The binder covers a mixed surface on the bacterial addiction module toxin RelE: hydrophobic side chains from the strands and a neighbouring loop, bordered by several arginines.

Target sequence: MNHKADPPRRYRIHPSNRYERDIGKLKKSGANLQKLEWVIDALVAGKVLPDRYKDHELRGILKGIRECHIAPDWLLMYRKDNQKLILLLVRTGSHRDVLGIE

Starting minibinder, 86 residues: GMTVEERVRRANRRLRAMGYRGGRANKALIAMEANRMSDEDEDRFLTRIEEYLTELERSGGNATEEEVEAAFAREFEAVLAESAAQ

This is the structural model for those sequences.
Amino acid sequence: MNHKADPPRRYRIHPSNRYERDIGKLKKSGANLQKLEWVIDALVAGKVLPDRYKDHELRGILKGIRECHIAPDWLLMYRKDNQKLILLLVRTGSHRDVLGIE
Amino acid sequence: GMTVEERVRRANRRLRAMGYRGGRANKALIAMEANRMSDEDEDRFLTRIEEYLTELERSGGNATEEEVEAAFAREFEAVLAESAAQ
Repeated sequence: MNHKADPPRRYRIHPSNRYERDIGKLKKSGANLQKLEWVIDALVAGKVLPDRYKDHELRGILKGIRECHIAPDWLLMYRKDNQKLILLLVRTGSHRDVLGIE
Repeated sequence: GMTVEERVRRANRRLRAMGYRGGRANKALIAMEANRMSDEDEDRFLTRIEEYLTELERSGGNATEEEVEAAFAREFEAVLAESAAQ
């Protein structure tokens, strides 16, 4: 019997407390969370996101954190720990909600 | 005492009162969470920021936006380095 091939590298999801509050807010607003779920699944599988998501590393004090755009005014901030294989979900939501821009 | 979020909101108000944009303190909150800082390290970082803002206020706000942003990043990196050395 042959052994089935091992799965590709997968990250364990670790949502931050603020991320969980962000999700609650999006659910109350009726946002289509399937869009977010698709992106998270791709990140969990170690896939490169298509260009339309504008995935990039942030600078300055946010160095090491990545940001992508689920939709035009919908950010996902995340961090990958490649040693522990953890996908930390940091924040998600509008620019105003996530960055506090007034 | 004040929560981390309340301290960040107060720091934003202090910056705005001196004529600076306020978003960098919100970025500091994100950075602390993304680095999973302990409560002690968060307190040390925010204390350093509050001390920096006190000195900036005494100088009449005599720094550029870029200098303020660099100061926040410098203090954050210093706390991370101190934590790693423990």

All structures and binding effects here are computed estimates, and none has been tested by experiment.

At the start, the binder's helix 2 supplies most of the interface. Lys27, Ile30, Ala31 and Ala34 cover RelE's Ile61, Leu62, Ile65, Met77 and Val90, while Glu33 joins Glu5 of helix 1 in pairing with RelE's Arg18. Residues belong to the binder unless assigned to RelE, and each variant is compared with the baseline, the best design so far.

What does Ala11Met + Arg24Asn + Glu33Asp, in helices 1 and 2, do to the complex?

Prediction: The modelled interaction gets stronger, and this variant becomes the baseline. The shorter Asp33 keeps the salt bridge to RelE's Arg18 but gives up hydrogen bonds to that residue's backbone and to RelE's Ser16. Positions 11 and 24 make no lasting contact before or after, so the contacts leave the gain unexplained.

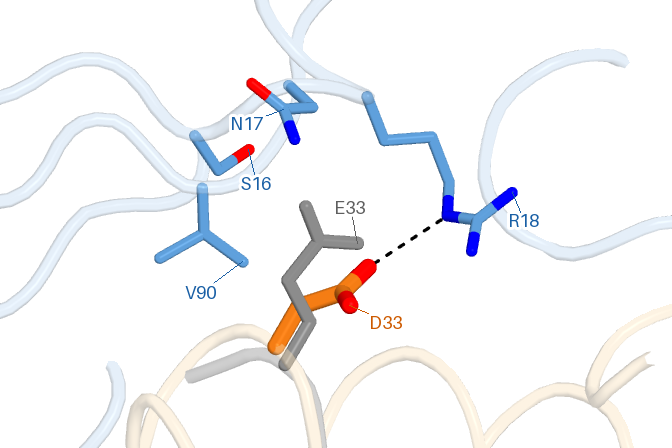
Glu33Asp beside RelE's Ser16 and Arg18, with the old side chain gray, the new one orange and target residues blue. Here and below, any dashes link polar atoms that lie close in one sampled model; the text follows the consensus of the predictions, so the two can differ.

How does Lys27Leu + Phe45Glu + Phe76Val, spread over helices 2, 3 and 4, fare?

Prediction: It is expected to destabilize the complex severely. Leu27 reaches RelE's Ile61 as well as its Leu62, and Val76 still meets that isoleucine, but Ala31 and position 45 lose touch with it. Exchanging two aromatic rings for a charge and a smaller side chain may disturb the helical packing behind the interface.

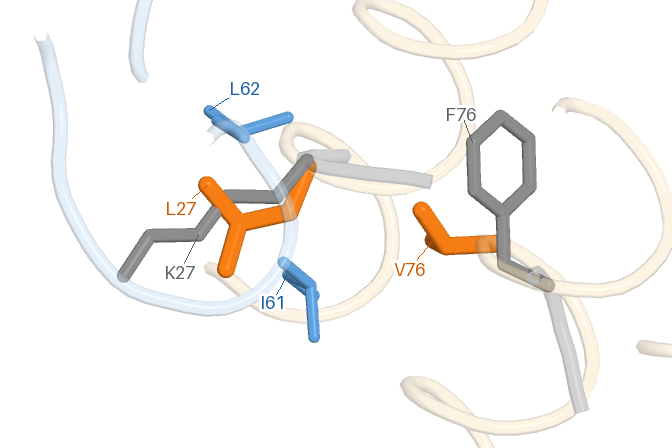
Lys27Leu + Phe76Val near RelE's Ile61 and Leu62.

What if helix 4 receives larger aromatics through Phe72Trp + Phe76Tyr?

Prediction: Modelled binding is much weaker. As before, position 72 grazes RelE's Ile61 and position 76 rests against it, while Glu42 gains a salt bridge to RelE's Arg18. These contacts do not account for the loss; the bulkier, more polar rings may fit poorly within the binder.

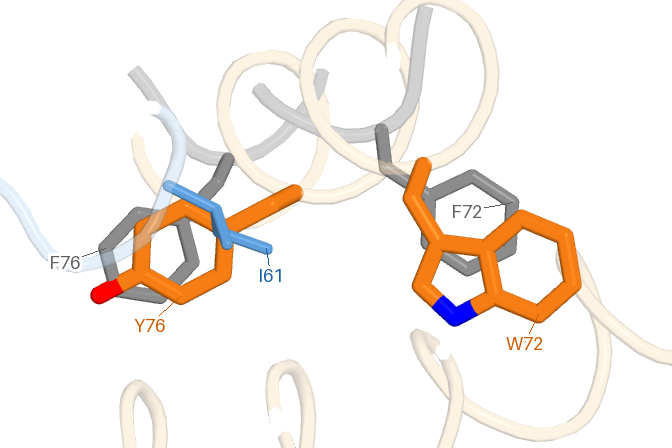
Phe72Trp + Phe76Tyr around RelE's Ile61.

What follows from Asp33Glu + Phe45Tyr + Glu69Asp, in helices 2, 3 and 4?

Prediction: The computed interaction weakens. Glu33 recovers its hydrogen bonds to RelE's Ser16 and the nearby backbone, Tyr45 remains marginal to the interface, and position 69 stays outside it. Additional hydrogen bonds evidently do not guarantee a better prediction, although any of the three replacements could be responsible.

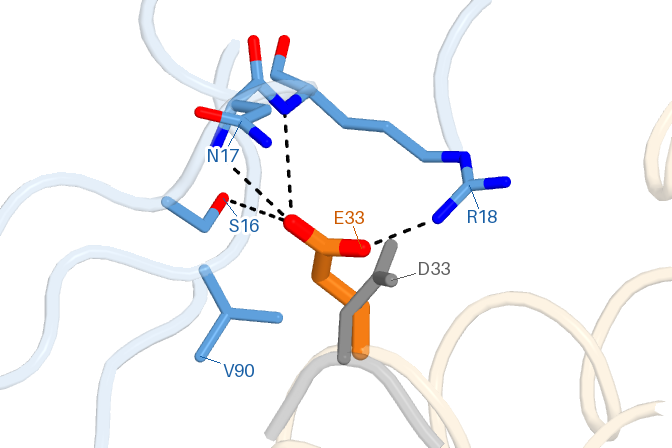
Asp33Glu alongside RelE's Ser16, Asn17 and Arg18.

How does the complex respond to Lys27Leu + Ala34Ser + Ala73Leu, in helices 2 and 4?

Prediction: The combination is expected to be highly damaging. The binder cannot be placed reliably, so its new contacts are unknown. In the baseline, Ala34 nestles against RelE's Ile65 and Val90, and Ala73 skims RelE's Ile61. A hydroxyl or extra bulk might be awkward in these spots.

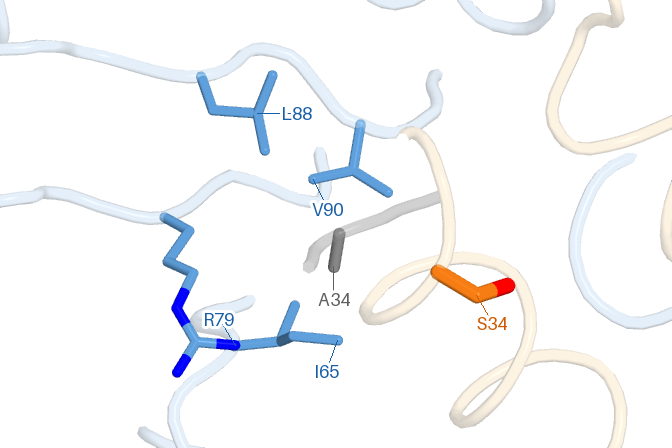
Ala34Ser, overlaid on the earlier design's pose, among RelE's Ile65, Arg79, Leu88 and Val90.

What happens with Asn35Gln + Arg36Tyr + Phe72Ile, which alters the loop after helix 2 along with helix 4?

Prediction: Binding is computed to be weaker. Gln35 loses asparagine's faint contact with RelE's Arg79, although the Ala34 backbone now hydrogen-bonds to that arginine. Position 36 shifts from RelE's His14 to its Leu88, and position 72 stays peripheral. No single change clearly explains the decline.

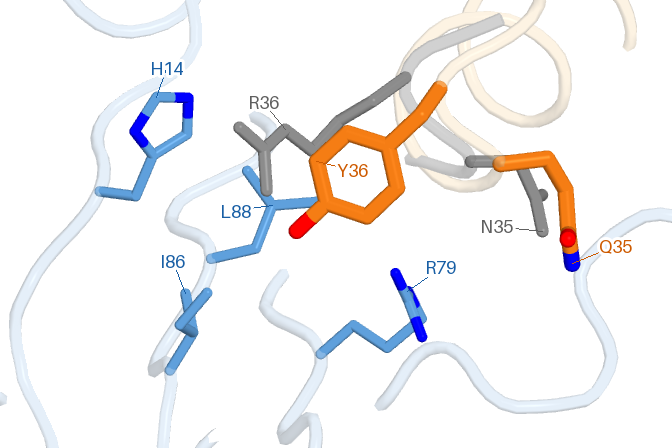
Asn35Gln + Arg36Tyr with RelE's His14, Arg79 and Leu88.

Does Thr54Ala + Phe76Met, in helices 3 and 4, help or hurt?

Prediction: The pair is expected to stabilize the complex and is carried forward. Flexible, hydrophobic Met76 takes over the ring's contact with RelE's Ile61, and the Ala34 backbone gains a hydrogen bond to RelE's Arg79. Position 54 has no steady contact, but alanine may favor its helix. The two contributions cannot be separated.

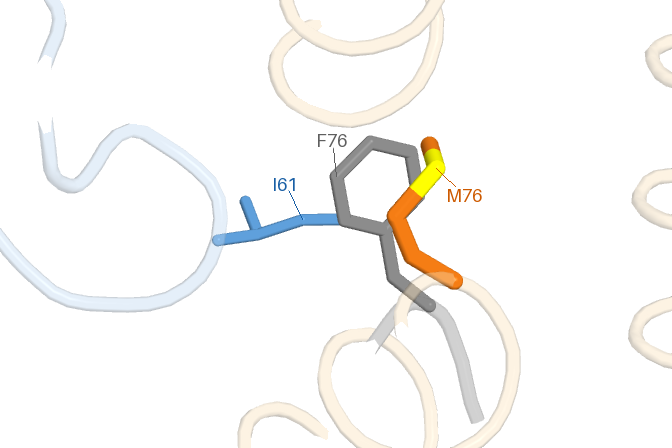
Phe76Met next to RelE's Ile61.

What is the effect of Lys27Arg + Ala28Tyr + Asn35Glu, in helix 2 and the following loop?

Prediction: The modelled interaction gets far weaker. Arg27 hydrogen-bonds to the backbone of RelE's Arg59, and Glu35 turns a hydrogen bond with RelE's Arg79 into a salt bridge, while Ala34 loses its bond there. Arg27 and Tyr28 both lean on RelE's Ile61, which Ala73 and Met76 relinquish. The larger residues may displace helix 4, at a cost that new salt bridges do not repay.

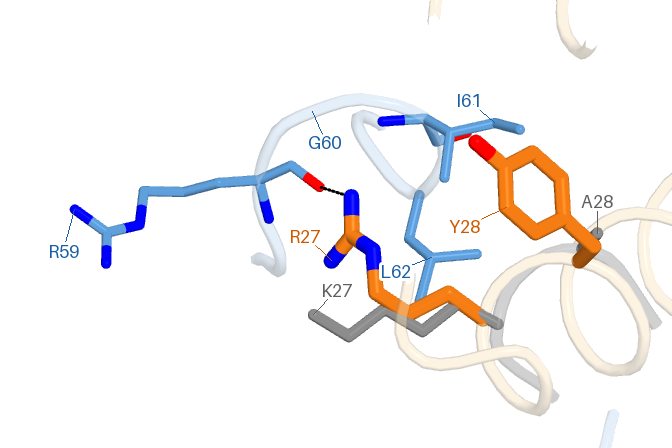
Lys27Arg + Ala28Tyr along RelE's loop from Arg59 to Leu62.

How do two tryptophans, Lys27Trp + Arg36Trp, perform in the same region?

Prediction: They are expected to be very damaging. Trp27 meets RelE's Leu62 and Trp36 its Leu88, just as the baseline residues do, while Asn26 loses its packing against RelE's Leu99. The rings find no new partners and may be harder to accommodate than flexible, charged chains.

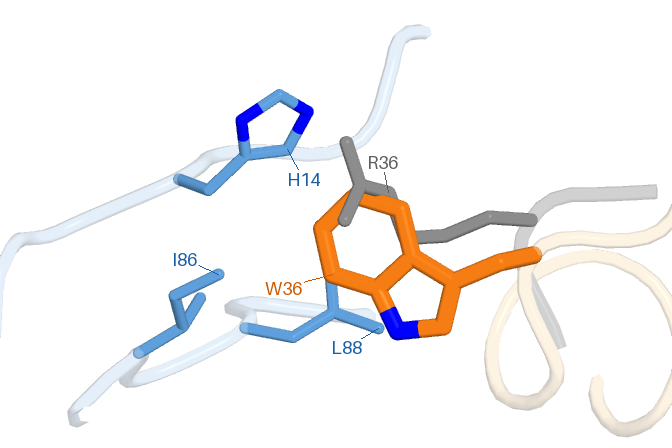
Arg36Trp beside RelE's His14, Ile86 and Leu88.

What comes of Glu5Asp + Ala28Leu + Asn35Leu, in helix 1, helix 2 and the loop beyond?

Prediction: Computed binding weakens sharply. Asp5 retains the salt bridges to RelE's Arg18 and Arg21, and Leu28, like alanine, only brushes RelE's Ile61. Leucine's side chain cannot make Asn35's hydrogen bond to RelE's Arg79, a plausible but unisolated cause.

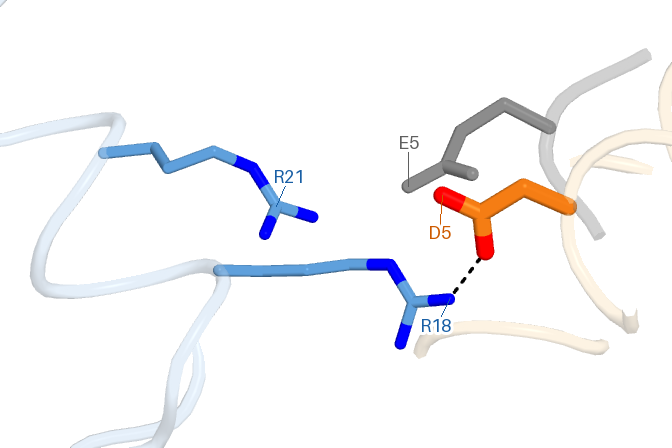
Glu5Asp facing RelE's Arg18 and Arg21.

What if helix 2 ends in two glutamates, through Asp33Glu + Ala34Glu?

Prediction: This is expected to destabilize the complex. Glu33 keeps the pairing with RelE's Arg18. Glu34 forms a salt bridge to RelE's Arg79 but loses the backbone bond to it and the contact with RelE's Ile65; Glu5 also parts from RelE's Arg21. A long, charged residue at 34 may shift the binder on this largely hydrophobic patch.

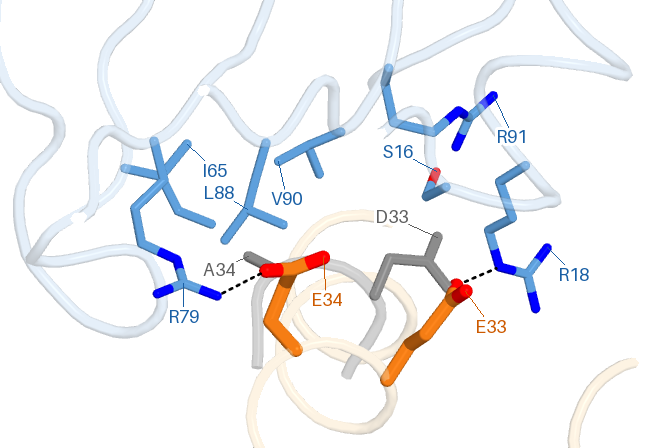
Asp33Glu + Ala34Glu amid RelE's Arg18, Ile65, Arg79 and Val90.

How does Arg16His + Leu29Glu, in helices 1 and 2, compare with the baseline?

Prediction: Its modelled binding is weaker. His16 loses arginine's salt bridge to RelE's Glu102. Glu29 preserves leucine's contact with RelE's Arg18 and adds a salt bridge, but Glu5 loses its own, suggesting that the acids compete for one partner.

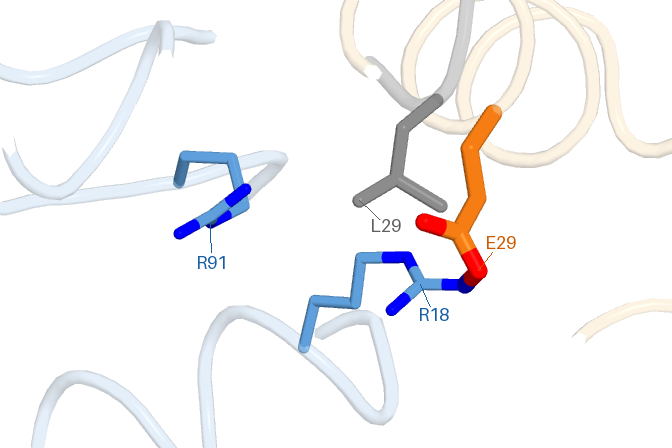
Leu29Glu near RelE's Arg18 and Arg91.

Where does Asn12Gln + Lys27Val + Arg36Gln, spanning the first two helices and the loop after them, lead?

Prediction: The modelled interaction becomes much weaker. Gln12 gains a hydrogen bond to the backbone of RelE's Gly100, Val27 adds contact with RelE's Ile61, and Gln36 bonds to RelE's His14 while staying against its Leu88. These additions do not explain the result.

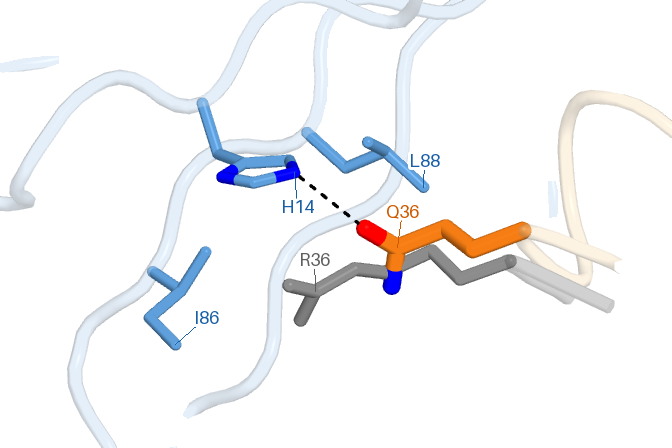
Arg36Gln with RelE's His14, Ile86 and Leu88.

What does Asp33Glu + Ala34Gly + Phe45His, in helices 2 and 3, bring?

Prediction: The set is expected to be damaging. Glu33 holds on to RelE's Arg18, and Gly34 keeps the backbone bond to RelE's Arg79 but lacks the methyl group that met its Ile65 and Val90. His45, Ala31 and Met76 lose contact with RelE's Ile61 as other residues move in, possibly an unfavorable rearrangement.

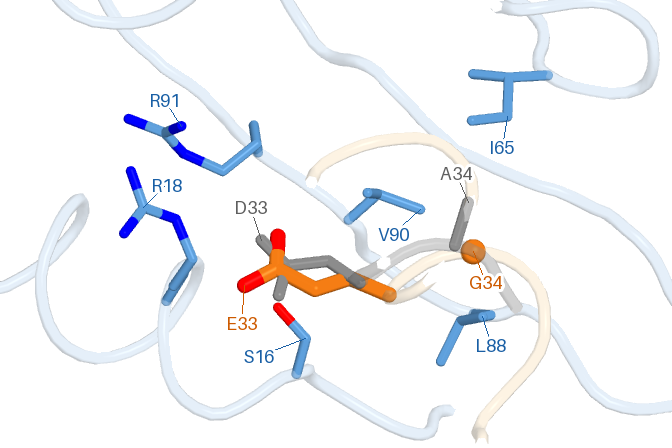
Asp33Glu + Ala34Gly by RelE's Arg18, Ile65 and Val90.

How does Ala34Gly + Arg36Pro + Met76Phe, around the end of helix 2 and in helix 4, turn out?

Prediction: It is expected to be advantageous and becomes the baseline. Gly34 again sheds alanine's hydrophobic contacts and keeps its backbone bond. Pro36 inherits the contact with RelE's Leu88, and the restored Phe76 that with its Ile61. With no contact gained, one possibility is that flexible glycine and rigid proline together suit the turn. Glycine has also appeared in a losing variant, so it cannot claim the credit alone.

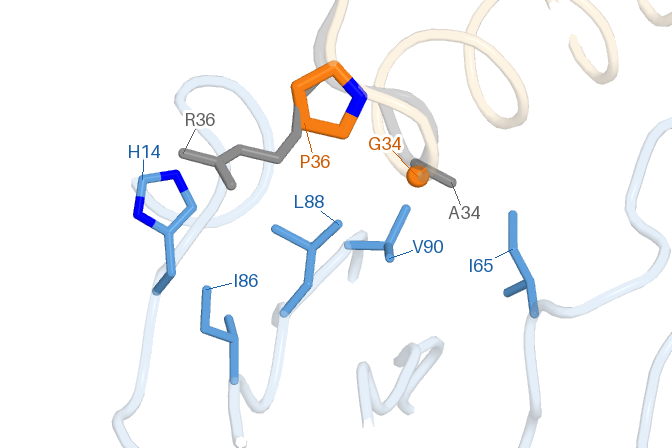
Ala34Gly + Arg36Pro opposite RelE's Ile65, Leu88 and Val90.

What results from Lys27Tyr + Glu69Asp + Phe76Leu, in helices 2 and 4?

Prediction: Binding is modelled as weaker. Tyr27 extends from RelE's Leu62 to touch its Leu99 too, Leu76 still meets RelE's Ile61, and position 69 has no steady partner. Leucine may fill the space less well than phenylalanine, but the contacts do not settle the cause.

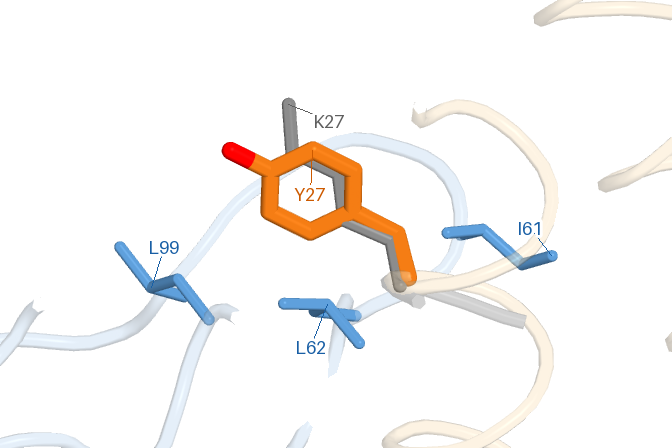
Lys27Tyr among RelE's Ile61, Leu62 and Leu99.

What about Gly23Leu + Lys27Leu, just before and within helix 2?

Prediction: The pair is expected to be tolerated, with essentially no change, and the baseline stays. Position 23 remains off the target. Leu27 exchanges lysine's firmer contact with RelE's Leu62 for glancing ones, while Asn24 gains a hydrogen bond to the backbone of RelE's Leu99. The earlier losses involving Lys27Leu may therefore owe more to its companions.

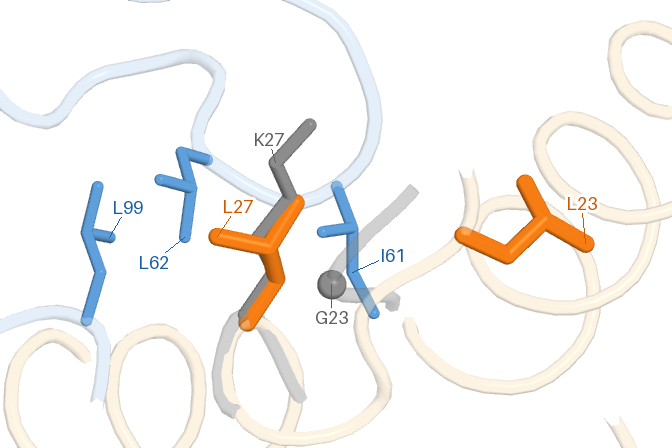
Gly23Leu + Lys27Leu with RelE's Ile61, Leu62 and Leu99.

How does Lys27Ile + Asp33Glu + Phe76His, in helices 2 and 4, affect the interaction?

Prediction: It is computed to destabilize the complex greatly. The three positions keep their respective partners, RelE's Leu62, Arg18 and Ile61, so the contacts offer no explanation. Polar histidine may suit the isoleucine poorly, and a β-branched residue at 27 may strain helix 2.

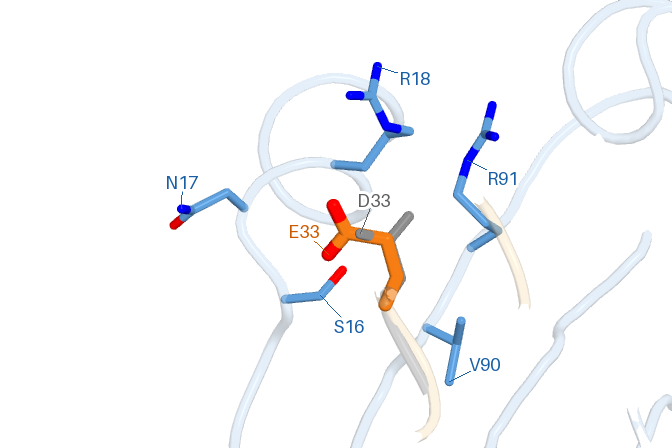
Asp33Glu near RelE's Ser16, Arg18 and Arg91.

The best design overall carries Ala11Met + Arg24Asn + Glu33Asp + Ala34Gly + Arg36Pro + Thr54Ala. Its predicted binding is far stronger than the starting design's, and its interface is modelled with confidence.

Final sequence: GMTVEERVRRMNRRLRAMGYRGGNANKALIAMDGNPMSDEDEDRFLTRIEEYLAELERSGGNATEEEVEAAFAREFEAVLAESAAQ

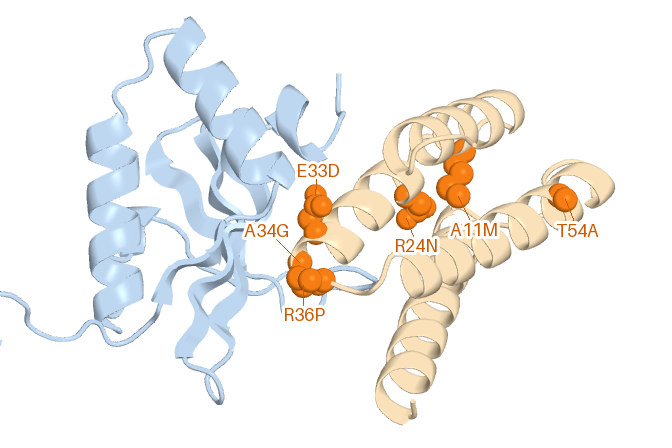
The whole final complex, with RelE pale blue, the binder pale orange and side chains that differ from the start as orange spheres.

The predictions favor a binder that meets RelE's Arg18 and Arg21 with acids: Glu5 for both, and Asp33 for the former, with Leu29 alongside. Every variant returning to Glu33 fares worse, though always with other replacements. Hydrophobic residues carry the other main patch, with Ile30 on RelE's Leu62 and Met77, and Ala31, Ala73 and phenylalanine or methionine at 76 around RelE's Ile61. Asn26 supplies hydrogen bonds to the backbone of RelE's Val98 and Leu99.

At the end of helix 2, the favored arrangement is glycine or alanine at 34 and asparagine at 35, both hydrogen-bonded to RelE's Arg79; in the best design, Gly34 is paired with Pro36 against RelE's Leu88. With the caution that replacements always come in groups, the predictions argue against polar side chains at 34 or 76, extra bulk at 28, aromatics at 27 or 36, and replacing Phe45 or Phe72. They favor preserving this fit over simply adding hydrogen bonds or salt bridges.